# Substitutions in an antibody Fv against a YozE SAM-like protein

The target was a YozE SAM-like domain-containing protein from Sphingomonadaceae, or possibly one domain of it, with the sequence: MQPENDNGDSFGTWLLSQQDHEGWIGALAKAAKSDRRFPRAGDPDAVRKHLSEAQAEGDMFEAVDDAENLWINR

The site was a largely helical surface with adjoining loops, where hydrophobic side chains lay beside an acidic stretch. The starting Fv had a heavy chain (HC) and a light chain (LC), each numbered sequentially: VH: QVQLVESGGGVVQPGRSLRLSCAASGFKFSKSNLHWVRQAPGKGLEWVAVISYEGKELYSVDSVKGRFTISRDNSKNTLFLQMNSLRAEDTAVYYCAKKLFTPDEFGVMFVWGQGTTVTVSS VL: QSVLTQPPSVSAAPGQKVTISCSGSSSDLENSYWSWYQQLPGTAPKLLIYDVNKRESGIPDRFSGSKSGTSTTLGITGLQTGDEADYYCGTSTILSPLIVFGGGTKLTVL

All structures and binding outcomes were computed, and none was tested by experiment. A script made each round's substitutions on the working design, the best one found up to then.

## Round 1: HC K to R at position 28; LC P to A at position 97

HC K28 formed a salt bridge with target E62, and LC P97 rested against target Q55. In predicted binding, the variant was improved, and it became the working design.

HC R28 bridged both target D59 and E62, plausibly because its broad guanidinium group could span neighbouring carboxylates. LC A97 made a backbone hydrogen bond with target A54, while HC L58 replaced HC E57 and Y59 against target Q55. Either substitution could have supplied the gain.

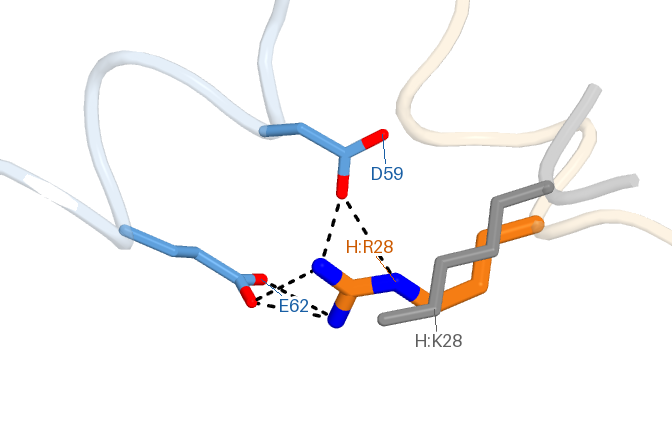
HC K to R at position 28 beside target D59 and E62, with the old side chain gray, the new one orange and target residues blue. These views use one predicted model apiece and draw its polar contacts as dashes; the text follows the consensus of the predictions, so the two can differ.

## Round 2: HC Y to F at position 53, F to I at position 101

HC Y53 lay against target E57 and G58, and HC F101 against target W24 and E57. The substitutions seemed to help modelled binding and were carried forward.

HC F53 additionally reached target F61, HC I101 kept only target W24, and LC L95 gained target M60. Losing the tyrosine hydroxyl may have suited the nonpolar neighbour, although that change was not isolated.

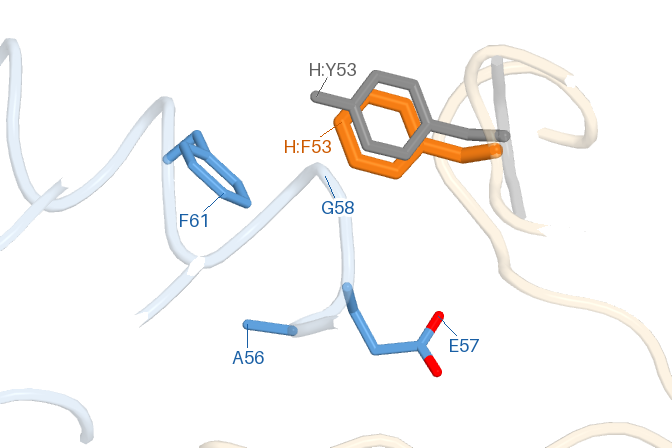
HC Y to F at position 53, with target A56, E57, G58 and F61.

## Round 3: HC R to S at position 28, F to R at position 106; LC S to H at position 27

HC R28 paired with target D59 and E62, HC F106 touched target A27 and K30, and LC S27 had no lasting contact. With these substitutions, affinity was expected to stay about the same, and the working design was retained.

None of the new residues engaged the target steadily, and LC L95 lost target M60. The contacts did not explain why these losses were tolerated.

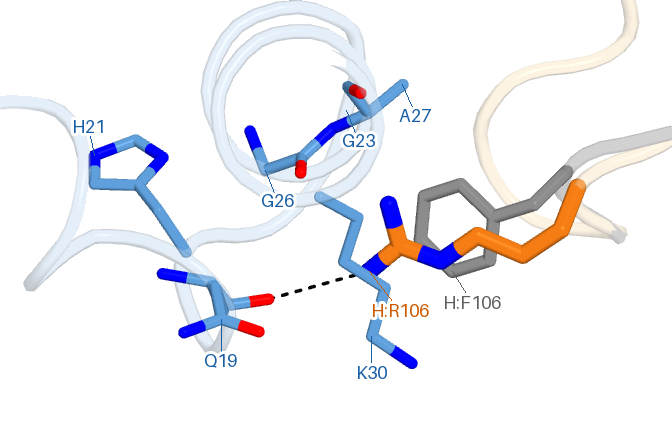
HC F to R at position 106, with target residues including G23, A27 and K30.

## Round 4: HC K to H at position 31, I to V at position 101

HC K31 had a backbone hydrogen bond to target G58 and a salt bridge to E62, while HC I101 touched target W24. The variant's predicted binding was impaired, and it was dropped.

HC H31 kept the backbone bond but offered target E62 only a hydrogen bond. HC V101 still met target W24. Weaker charge pairing or the smaller hydrophobic side chain may have been responsible.

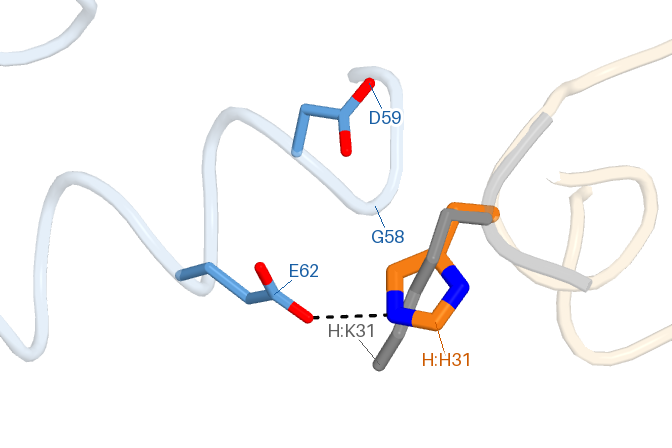
HC K to H at position 31, with target G58, D59 and E62.

## Round 5: HC E to Q at position 57, I to W at position 101, P to F at position 103

HC E57 touched target Q55, HC I101 met target W24, and HC P103 lay against target G23 and W24. These substitutions appeared to help computed binding and entered the working design.

HC W101 spanned target W24, E57 and M60, the last of which LC I94 released. HC F103 kept the proline's partners, and HC Q57 made no steady contact. The large rings probably buried more surface, and removing a negative charge may have suited the acidic site.

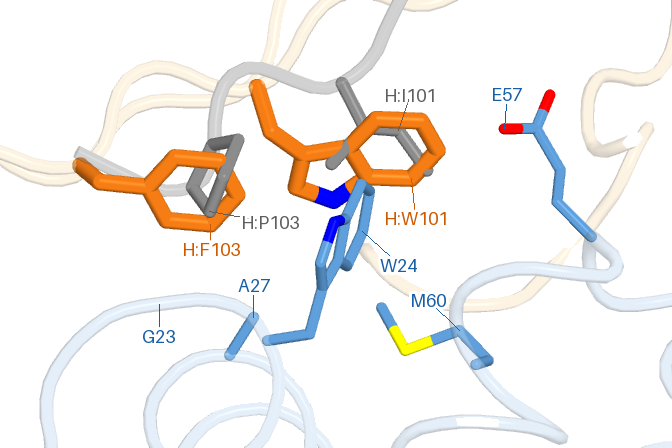
HC I to W at position 101 and P to F at position 103, with target G23, W24, A27, E57 and M60.

## Round 6: HC S to T at position 52, F to P at position 103

HC S52 had no stable contact, and HC F103 covered target G23 and W24. With both replaced, affinity was predicted to decrease sharply, and neither substitution was kept.

HC T52 reached target Q55, and HC P103 retained the ring's partners. Despite new packing elsewhere, HC K31 lost its salt bridge to target E62, suggesting an unfavourable shift in pose.

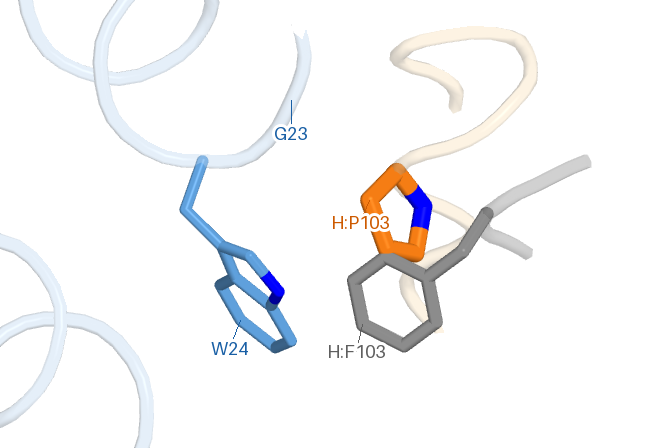
HC F to P at position 103 near target G23 and W24, with the old binder overlaid on the new pose.

## Round 7: HC S to T at position 52, T to N at position 102, F to P at position 103

Of these residues, only HC F103 steadily touched the target, at G23 and W24. In modelled binding the variant was impaired, and it was set aside.

The contacts resembled those of round 6, including the lost HC K31 salt bridge. HC N102 grazed target W24, and LC A97 hydrogen-bonded to the backbone of target A54, which may have softened the decline.

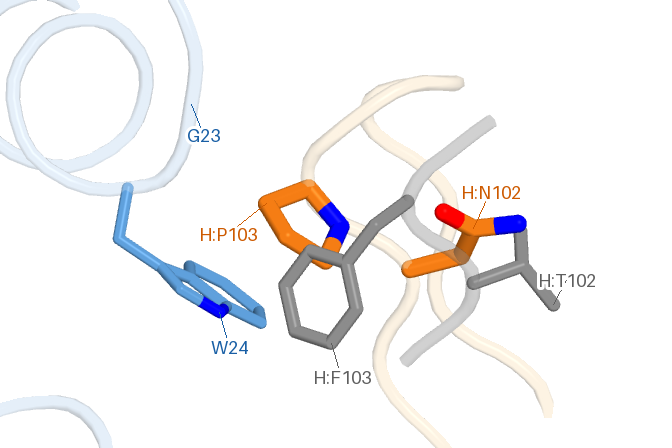
HC F to P at position 103 and T to N at position 102 near target G23 and W24, with the old binder overlaid on the new pose.

## Round 8: HC L to M at position 34, F to P at position 103

HC L34 lacked a steady target partner, whereas HC F103 rested on target G23 and W24. The pair seemed to hurt predicted binding and was discarded.

HC M34 gained no contact, and HC P103 held only target G23. Lost packing against target W24 was a likely cause, though an internal effect of the methionine remained possible.

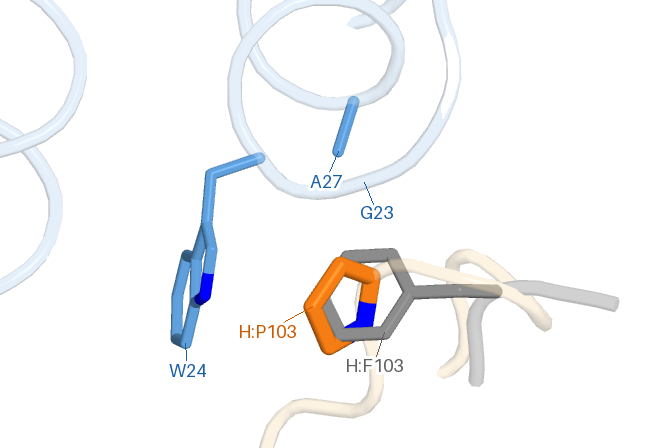
HC F to P at position 103, with target G23, W24 and A27.

## Round 9: HC T to N at position 102, D to E at position 104

Neither HC T102 nor D104 touched the target consistently. After their substitution, affinity was expected to decrease, so the working design stood.

The replacements made no steady contact either, leaving the result unexplained.

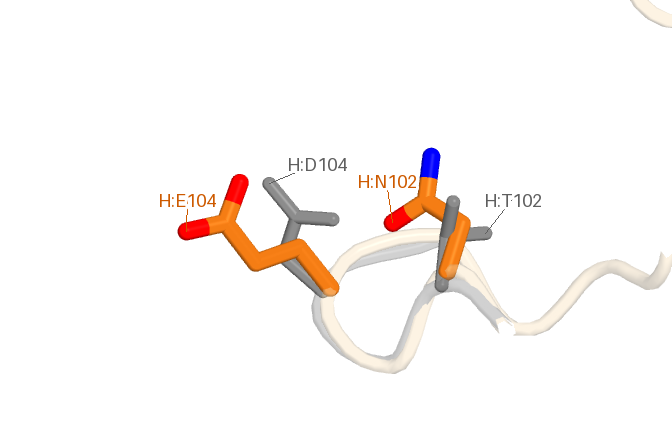
HC T to N at position 102 and D to E at position 104, with no target residue near enough to draw.

## Round 10: LC L to V at position 95, A to D at position 97

LC L95 sat among target A31, L51 and M60, and LC A97 brushed target A54 and Q55. Computed binding was impaired, and the variant was dropped.

The shorter LC V95 reached only target A54, while LC D97 approached target E57. Lost hydrophobic packing and repulsion between like charges were both plausible causes.

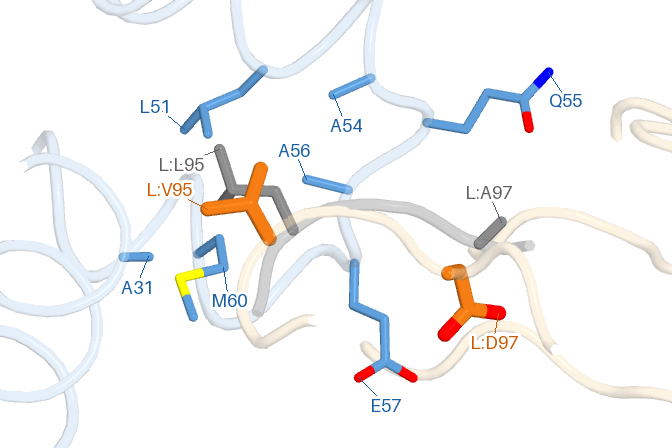
LC L to V at position 95 and A to D at position 97, with target residues including A31, L51, A54, E57 and M60.

## Round 11: HC K to R at position 31; LC I to L at position 94

HC K31 engaged target G58 and E62, and LC I94 touched target K30 and A31. The substitutions appeared to hurt modelled binding and were not kept.

HC R31 preserved the lysine's interactions, but LC L94 lost target K30. Side-chain shape may therefore have mattered at either position.

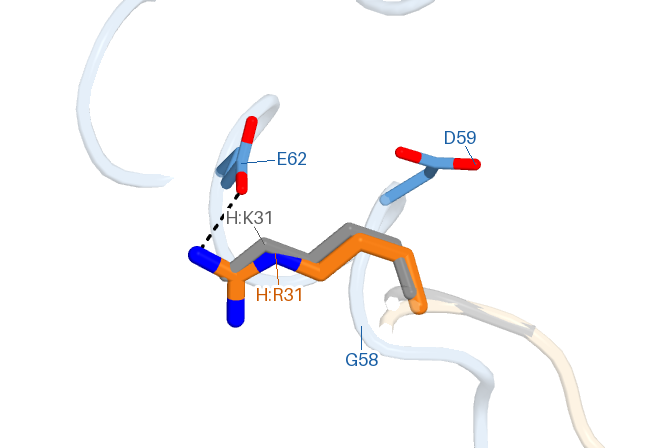
HC K to R at position 31, with target G58, D59 and E62.

## Round 12: HC L to K at position 58, F to P at position 103, V to L at position 108

HC L58 touched target Q55, HC F103 covered target G23 and W24, and HC V108 had no regular contact. With these replaced, affinity was predicted to fall steeply, and the variant was discarded.

HC K58 ceded target Q55 to HC Q57 and Y59. HC P103 kept the ring's partners, and HC L108 gained none. Reduced hydrophobic burial may have contributed.

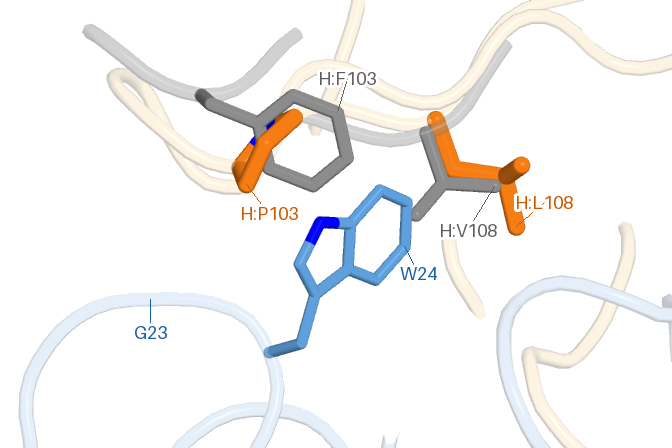
HC F to P at position 103 and V to L at position 108, with target G23 and W24 and the old binder overlaid on the new pose.

## Round 13: HC F to Y at position 53; LC I to T at position 94, L to G at position 95

HC F53 contacted target E57, G58 and F61, while LC I94 and L95 together covered target K30, A31, L51 and M60. Predicted binding was severely impaired, and the working design stood.

No reliable placement emerged, so new contacts could not be assigned. Stripping hydrophobic bulk from the LC loop may have removed an anchor.

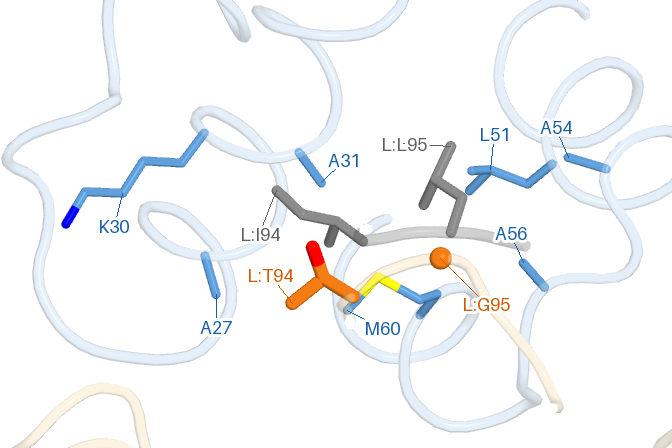
LC L to G at position 95 and I to T at position 94, with target residues including K30, A31, L51 and M60.

## Round 14: HC K to T at position 31, F to N at position 53; LC L to Y at position 95

HC K31 and F53 together engaged target E57, G58, F61 and E62, and LC L95 met target A31, L51 and M60. The set seemed to hurt computed binding greatly and was rejected.

The pose was again too uncertain to interpret. Lost charge, lost aromatic packing or crowding by the tyrosine could each have contributed.

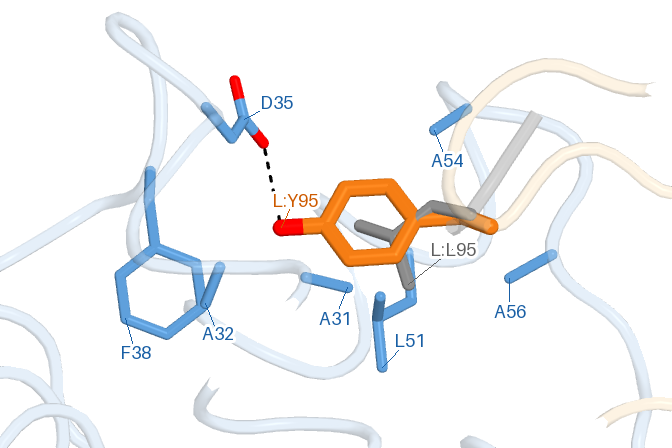
LC L to Y at position 95, with target residues including A31, D35, F38 and L51.

## Round 15: HC L to K at position 58, W to I at position 101, V to L at position 108

HC L58 met target Q55, HC W101 spanned target W24, E57 and M60, and HC V108 had no steady partner. With these substitutions, affinity was expected to decrease, and none was kept.

HC I101 reached only target W24, and HC K58 and L108 made no lasting contact. Other binder residues took up target Q55 and M60, apparently without compensating fully.

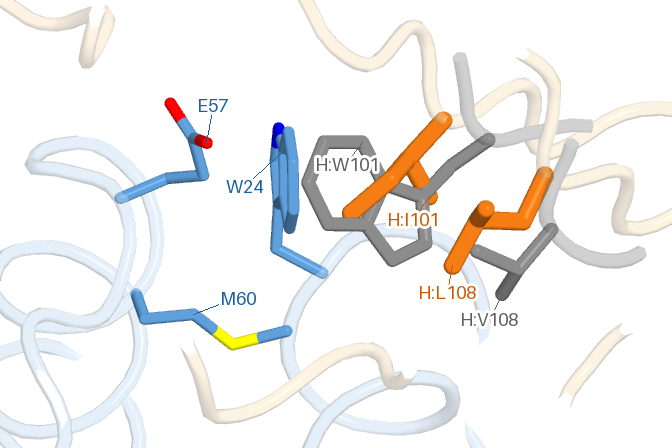
HC W to I at position 101 and V to L at position 108, with target W24, E57 and M60.

## Round 16: HC S to R at position 32, F to Q at position 106

HC S32 grazed target E57, and HC F106 lay against target A27 and K30. In modelled binding the variant was greatly impaired, and it was dropped.

HC R32 pressed against target E57 and formed a salt bridge with D59, while HC Q106 disengaged. Because round 3 had tolerated losing HC F106, the bulky arginine or glutamine specifically may have fitted poorly. The contacts did not settle this.

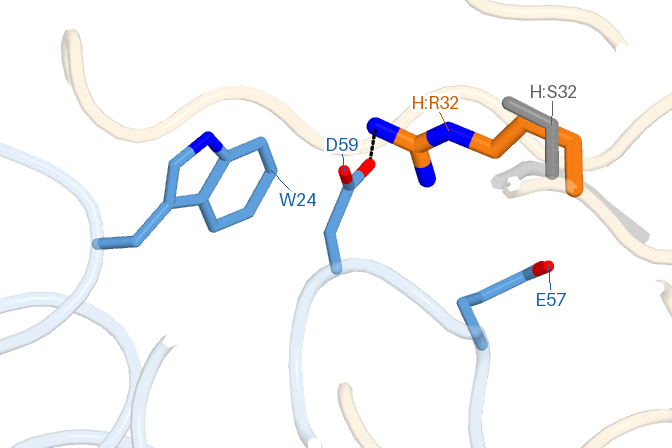
HC S to R at position 32, with target W24, E57 and D59.

## The final design and what the predictions favoured

The best design came from round 5 and also carried the substitutions of rounds 1 and 2: VH: QVQLVESGGGVVQPGRSLRLSCAASGFRFSKSNLHWVRQAPGKGLEWVAVISFEGKQLYSVDSVKGRFTISRDNSKNTLFLQMNSLRAEDTAVYYCAKKLWTFDEFGVMFVWGQGTTVTVSS VL: QSVLTQPPSVSAAPGQKVTISCSGSSSDLENSYWSWYQQLPGTAPKLLIYDVNKRESGIPDRFSGSKSGTSTTLGITGLQTGDEADYYCGTSTILSALIVFGGGTKLTVL

It differed from the start at HC R28, F53, Q57, W101 and F103 and at LC A97. Its predicted binding was far better, with moderate confidence in the modelled interface.

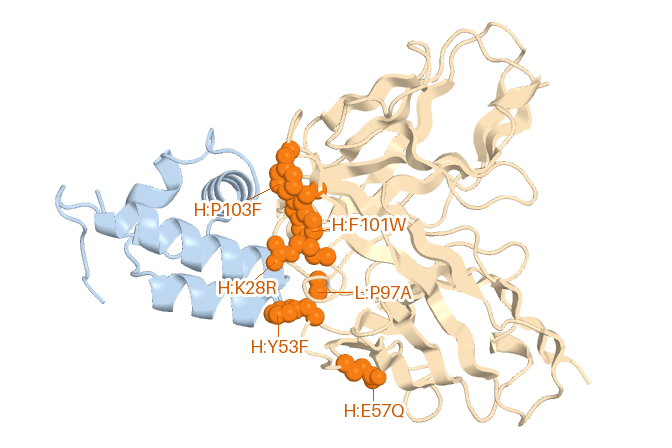
The final complex, with the target pale blue, the binder pale orange and side chains that differ from the start as orange spheres.

Because substitutions came in groups, individual preferences remained inferences. The predictions favoured positive charge facing target D59 and E62, supplied by HC R28 and K31, although the arginine was dispensable in one combination. They favoured aromatic rings at HC 101 and 103 around target W24, and phenylalanine at HC 53 beside target F61. Branched hydrophobic LC I94 and L95 suited the patch around target A31, L51 and M60. HC L58 lay against target Q55, and HC N33, never varied, hydrogen-bonded to target Q55 and E57.

The predictions disfavoured combinations that restored proline at HC 103, replaced HC K31 or LC L95, or put an acid at LC 97 near target E57. An added salt bridge, as from arginine at HC 32, did not ensure better predicted binding.